# Fitting a Minibinder to an Actinobacillus Protein

The surface that our binder covered was a patch of helices and neighbouring loops on the Hemophilus-specific protein from Actinobacillus. The binder was a 64-residue miniprotein that met this patch with its strands, loops and helix.

The target sequence: MNANTTRKEKLGSYLLTSRNGFSELDGMRELGITSGRNEINELEAITQTEFIRIQEHNQNGGTHFRYFLADKTQAERLITFLNGKAVSRNAAIPYPPTVAESVLNQLAAPTQAQLQHKVRKPVKGV

The starting binder: DPNFLPFAPPFTFIRDEKDGKPKAITPNGEATIKVDDDDIKLEGTATEEEKKEIKKFIESFKKQ

Computed backbone of the complex, before any changes:
Amino acid sequence: MNANTTRKEKLGSYLLTSRNGFSELDGMRELGITSGRNEINELEAITQTEFIRIQEHNQNGGTHFRYFLADKTQAERLITFLNGKAVSRNAAIPYPPTVAESVLNQLAAPTQAQLQHKVRKPVKGV
Amino acid sequence: DPNFLPFAPPFTFIRDEKDGKPKAITPNGEATIKVDDDDIKLEGTATEEEKKEIKKFIESFKKQ
Repeated sequence: MNANTTRKEKLGSYLLTSRNGFSELDGMRELGITSGRNEINELEAITQTEFIRIQEHNQNGGTHFRYFLADKTQAERLITFLNGKAVSRNAAIPYPPTVAESVLNQLAAPTQAQLQHKVRKPVKGV
Repeated sequence: DPNFLPFAPPFTFIRDEKDGKPKAITPNGEATIKVDDDDIKLEGTATEEEKKEIKKFIESFKKQ
């Protein structure tokens, strides 16, 4: 069994299962990746949907983003991608139908307070 | 979107109950999936057209 998942796949699974979306700080602590913006951009392209972006402040005065799945349609596309990647390397799929249904019914959404800090995707370099 | 491949294909990936390996369920049957190096082998009662679509779908994810 090949268990070597990519950073993109780990981030996708995190977005599907975390209780409060994915913050760029979580990338360092939970997934061992710096910021995660490249992976986020790739997942947006793969799902053809922009994540919800919430701007948050670091303790040092800088800022970072917290990301949420936009809706169940984007989540379904992400599940399809993750299952497809696993199949392509002959590995067990992470989200068979019953697991996928449970995940889709429990997707994290931003709170109303978080939505007050919602921002648009930066357009520089695009 | 004419260039967007659908993420709602007419088949569903499941885990085989007996061995946990990937399997696709189609309207016309099923196909067990085995990936060897760069080859994708599909065995089962799914139609040949369904098998072609499953293979194409899996191959699209190797490029991403």

All structures and binding effects here were inferred by computation, not measured. Each design was made from, and compared with, the best binder so far, which I'll call the parent sequence. Every replacement was in the binder.

## F4Y

F4Y yielded a binder predicted to grip the target about as firmly as the parent sequence. In a binder loop, Phe4 had rested against the target's Gln48, whereas tyrosine, the same ring with a hydroxyl added, lay against Ile46. Changing partners brought no evident advantage, so Phe4 stayed.

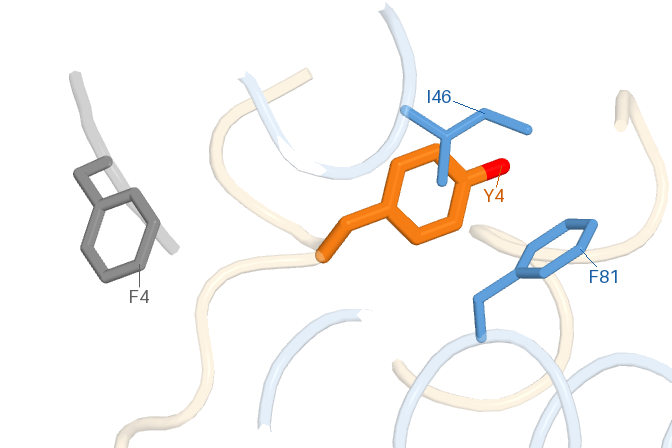
F4Y near the target's Ile46 and Phe81, with the old binder laid onto the new pose, the old side chain gray, the new one orange and target residues blue. Only one of the repeated predictions is pictured each time, with dashes for its possible hydrogen bonds; the discussion ignores those that don't recur across predictions.

## I33M and K62S

The predicted consequence of I33M with K62S was weakened binding. Ile33, on the binder's third strand, had touched the target's Val87, and Lys62, on the binder's helix, had touched Ser88. A flexible methionine and a short serine might have loosened both contacts, but the design could not be placed reliably on the target, so that remained a guess. Neither was kept.

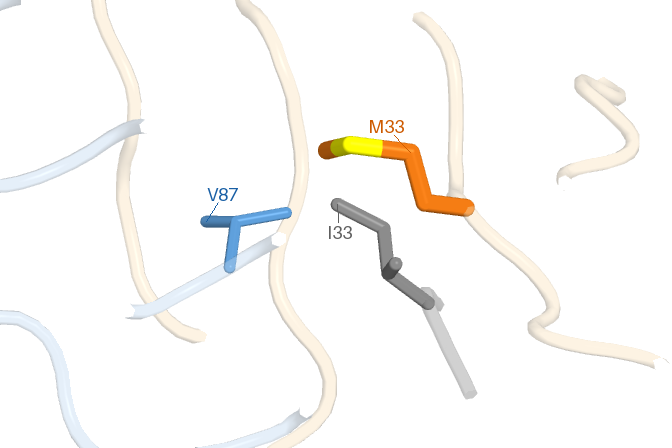
I33M beside the target's Val87.

## R15Q

After R15Q, the computed affinity was about the same. Arg15, on the binder's first strand, had hydrogen-bonded to the backbone of the target's Ile93 and leaned on Pro96. The shorter, uncharged glutamine met Ala92 instead. Apparently neither the charge nor that bond was essential here, and the parent sequence stood.

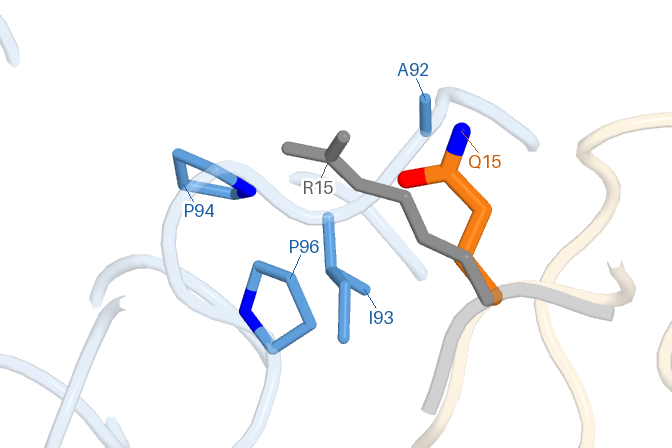
R15Q with the target's Ala92, Ile93, Pro94 and Pro96.

## P27K

As far as predicted binding went, P27K was beneficial. Yet neither proline nor lysine at this binder loop position made lasting contact with the target, so the contacts did not explain the gain. Loop flexibility or charge may have mattered. Lys27 was carried forward.

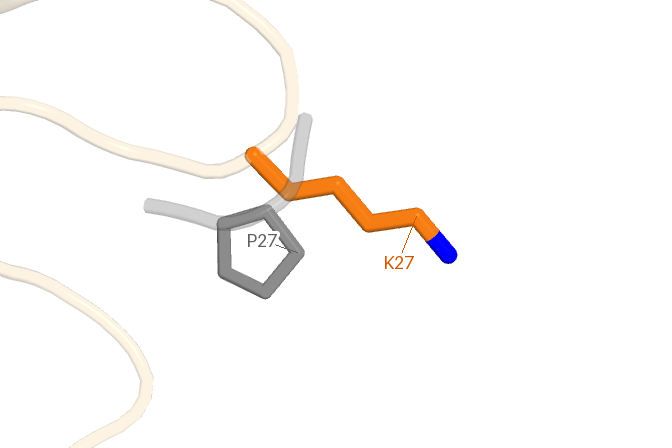
P27K, with no target residue near enough to draw.

## I14V and R15H

Seemingly, the design with I14V and R15H matched the parent sequence in modelled affinity. On the binder's first strand, the smaller valine still reached the target's Pro97. Histidine lost the target's Pro96 but, having its own hydrogen-bond donor, kept both the packing and the backbone bond at Ile93. The pair was not adopted.

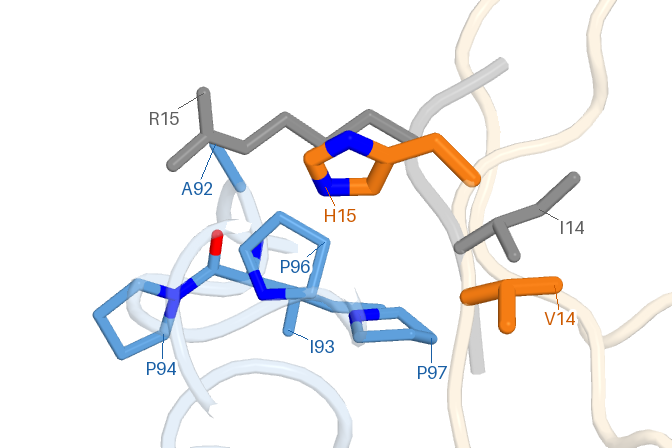
R15H and I14V near the target's Ile93, Pro96 and Pro97.

## R15W, I33F and Q64E

Judged against the parent sequence, R15W, I33F and Q64E conferred greatly diminished predicted binding. The binder's Arg15 had engaged the target's Ile93 and Pro96, and Ile33 its Val87. The binder's terminal Gln64 had touched the target's Phe81 and made a backbone hydrogen bond to Lys85.

No trustworthy arrangement emerged for the new complex. Two bulky rings may have crowded the strands, but we could not separate that from the added negative charge. All three were dropped.

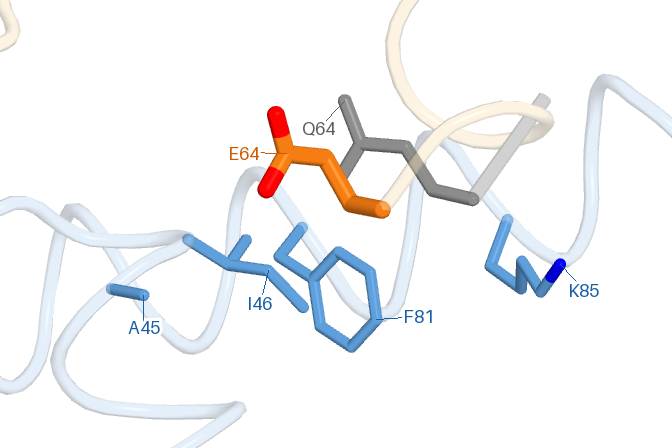
Q64E with the target's Ala45, Ile46, Phe81 and Lys85.

## I14V, R15Q and F57L

I14V, R15Q and F57L yielded a binder expected to grip more firmly than the parent sequence. Val14 kept the target's Pro97, while Gln15 lay against its Ala92 and Ile93 and bonded to the Ile93 backbone. On the binder's helix, Leu57 only grazed the target's Thr80, where phenylalanine had packed.

Elsewhere, the binder's Phe13 gained the target's Asn83 and Gly84, and its Phe61 traded packing against Lys85 for Thr80. Perhaps the smaller leucine let these rings settle. The other two replacements had appeared in neutral designs, which hinted at F57L, though no design isolated it. All three were carried forward.

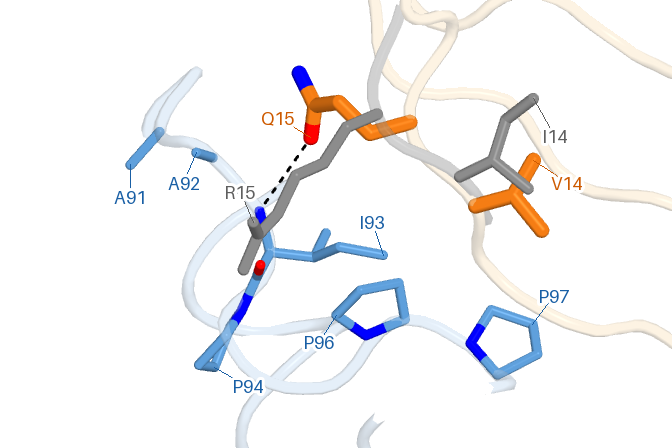
R15Q and I14V near the target's Ala92, Ile93, Pro96 and Pro97.

## F61I

The computed consequence of F61I was strengthened binding. On the binder's helix, Phe61 had covered the target's Thr80, Phe81 and Gly84, with its backbone bonded to Lys85. Isoleucine kept Phe81 and Gly84, gave up Thr80, and packed against Lys85 without the bond.

The binder's Phe7 also lost the target's Thr47, and its Lys62 lost a backbone bond to Lys85. The contacts therefore offered no simple explanation, although a compact hydrophobic side chain may have fitted well here. Ile61 entered the parent sequence.

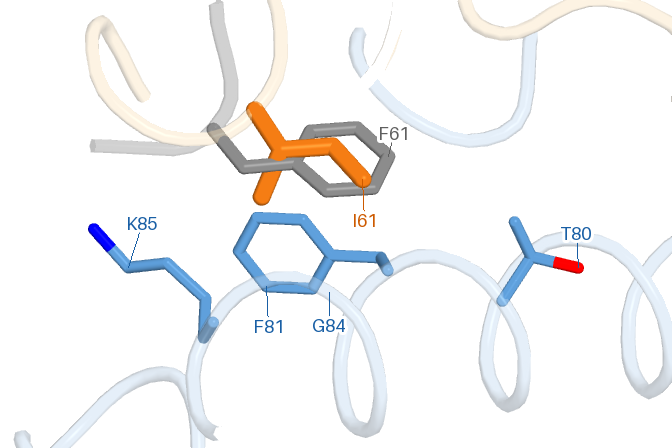
F61I against the target's Thr80, Phe81, Gly84 and Lys85.

## L5I, Q15F and V35L

After L5I, Q15F and V35L, the predicted affinity was lower. Binder loop residue 5 kept the target's Ile46 but exchanged Phe81 for Thr80. Phe15 touched the target's Ala91 and Ala92, but its ring could not supply glutamine's hydrogen bond to Ile93. On the third strand, Leu35 spread from the target's Ser88 onto Arg89 and Asn90, losing a backbone bond to the latter. Trading polar bonds for greasy bulk may have been costly, and none of the three was retained.

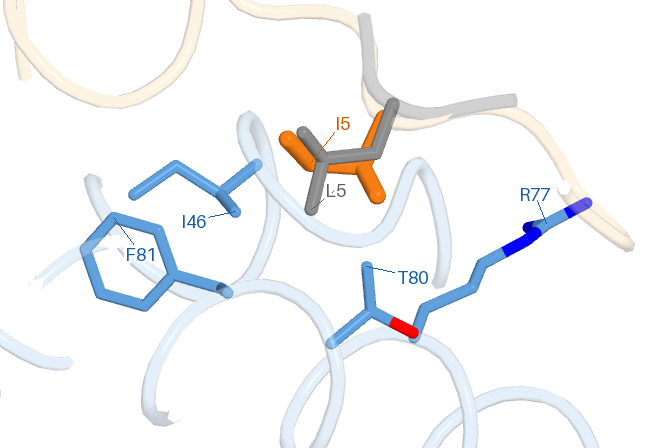
L5I among the target's Ile46, Arg77, Thr80 and Phe81.

## Q15I and V35I

For modelled binding, Q15I with V35I was detrimental. Ile15 touched the target's Ile93 but lost glutamine's hydrogen bond and its Ala92 contact. Ile35 kept the target's Ser88 without the backbone bond to Asn90. Notice that the same two bonds vanished in the previous design, which suggested a shared cause without singling out either position. The parent sequence stood.

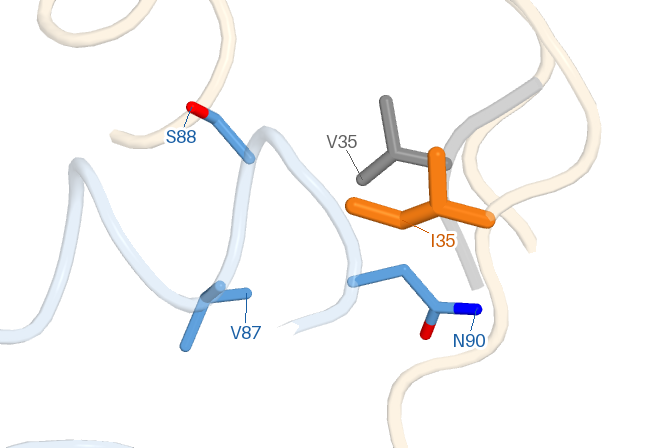
V35I beside the target's Val87, Ser88 and Asn90.

## F4Y on a later parent sequence

F4Y again seemed to leave the computed affinity about the same. The binder's Phe4 now only brushed the target's Gln48, and tyrosine rested against it more fully. That closer contact earned nothing evident, so Phe4 remained.

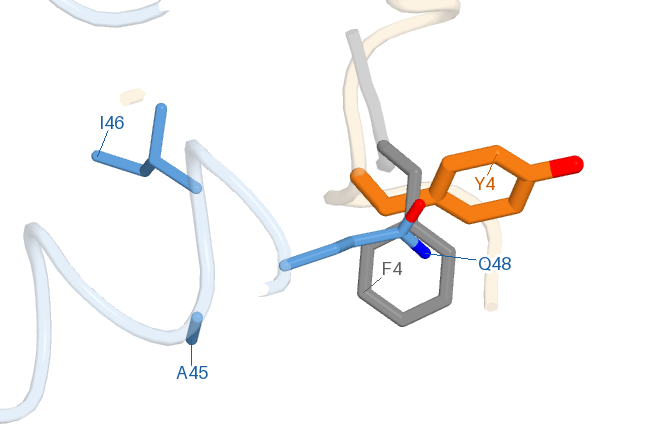
F4Y near the target's Ala45, Ile46 and Gln48.

## P22L and S60E

Compared with the parent sequence, P22L and S60E conferred improved predicted binding. On the binder's second strand, Pro22 had met only the target's Val87, while leucine also reached Asn90 and Ile93. The binder's Leu5 gained a backbone bond to the target's Gln48.

Position 60, on the binder's helix, had no persistent target contact before or after. Leucine's longer hydrophobic reach was thus the likelier cause, though glutamate could have helped indirectly. Both were kept.

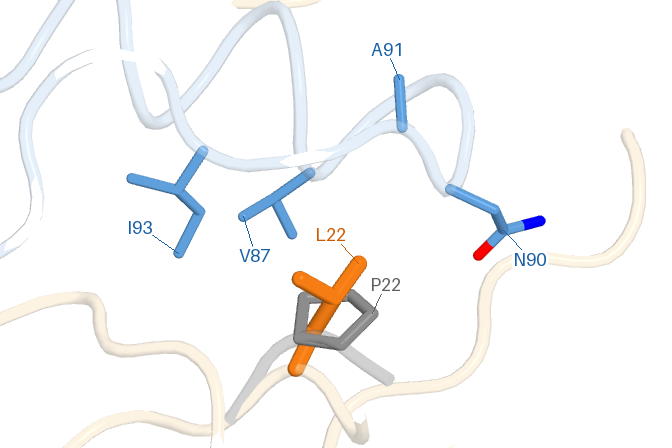
P22L with the target's Val87, Asn90, Ala91 and Ile93.

## E59K

E59K gave a binder modelled to hold the target about as firmly as before. Neither side chain at this position on the binder's helix engaged the target steadily, which probably explained why reversing the charge mattered so little. Glu59 stayed.

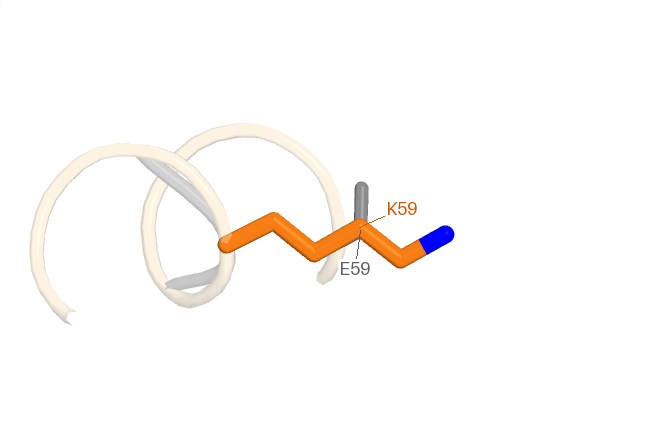
E59K, with no target residue close enough to show.

## P9I and I61F

The predicted result of P9I with I61F was stronger binding. In a binder loop, Pro9 had skimmed the target's Thr80, whereas isoleucine made no lasting contact. The restored Phe61 covered the target's Thr80, Phe81 and Gly84 and regained its backbone bond to Lys85.

The binder's Phe7 and Phe13 also picked up Thr80, and its Lys62 backbone bonded to Lys85 again. In exchange, the binder's Leu5 lost its bond to Gln48, and its Val35 let go of Ser88 and Asn90.

Remember that isoleucine had earlier beaten phenylalanine at position 61. The preference probably depended on the surrounding binder, now changed at positions 9, 22 and 60. Both replacements were carried forward.

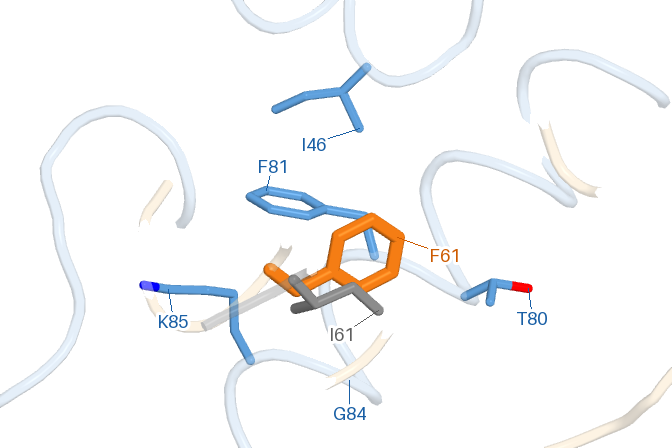
I61F among the target's Ile46, Thr80, Phe81, Gly84 and Lys85.

## L22N

After L22N, the expected affinity was lower. Asparagine kept the target's Val87, lost Asn90 and bonded to the Ala91 backbone. The binder's own backbone gained bonds from Leu5 to the target's Gln48 and from Pro6 and Phe7 to its Arg77. However, Phe7 stopped packing against Arg77 and Thr80, and the binder's Phe13 also left Thr80. The new hydrogen bonds apparently could not repay the lost packing, so Leu22 remained.

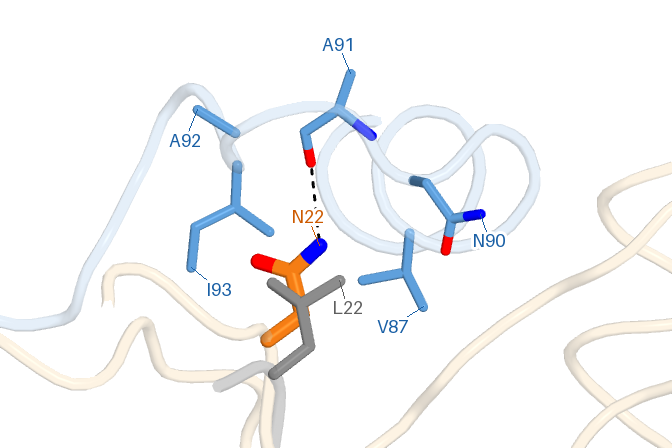
L22N near the target's Val87, Asn90, Ala91 and Ile93.

## P6S and V14I

As for computed binding, P6S with V14I was detrimental. Binder loop residue 6 still only grazed the target's Gln48, and residue 14 still met its Pro97. Elsewhere, the binder's Gln15 and Lys62 lost their bonds to the target's Ile93 and Lys85, respectively. A looser loop or a bulkier strand residue may have shifted the binder. Neither replacement was kept.

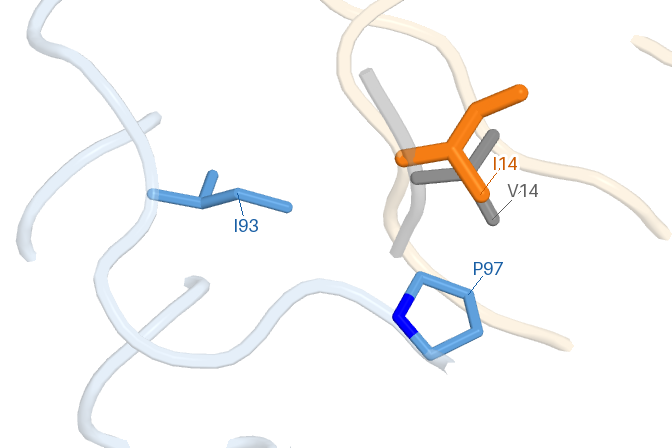
V14I beside the target's Ile93 and Pro97.

## What this target wanted

The best design overall came from the P9I and I61F step, and was predicted to bind far better than the start, with a confidently modelled interface. It carried P9I, I14V, R15Q, P22L, P27K, F57L and S60E.

Its sequence: DPNFLPFAIPFTFVQDEKDGKLKAITKNGEATIKVDDDDIKLEGTATEEEKKEIKKLIEEFKKQ

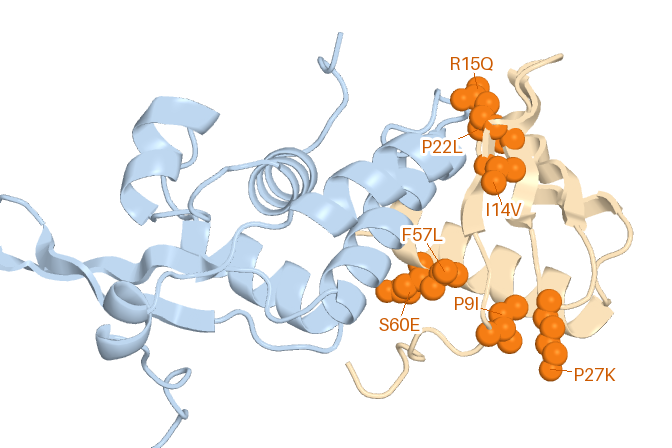
The final complex, with the target pale blue, the binder pale orange and side chains that differ from the start as orange spheres.

So what did the predictions favor? First came hydrophobic cover for the target's helix from Arg77 to Ser88. The binder's Phe7, Phe13 and Phe61 gathered around the target's Thr80, although isoleucine had suited position 61 in an earlier setting. The binder's Leu22, Ile33, Val35 and Ile58 supplied aliphatic side chains around the target's Val87.

At the edges, the favored binder set a small Val14 against the target's Pro97 and offered the Ile93 backbone a hydrogen-bond donor, Gln15. Its own backbone, at positions 61, 62 and 64, bonded to the target's Lys85 and Lys8.

The predictions argued against asparagine at binder position 22. They also disfavored hydrophobic residues at 15 combined with larger ones at 35, P6S paired with V14I, and, with less structural support, the combinations that replaced Ile33. Above all, they favored keeping the nonpolar packing, even where giving it up brought extra hydrogen bonds.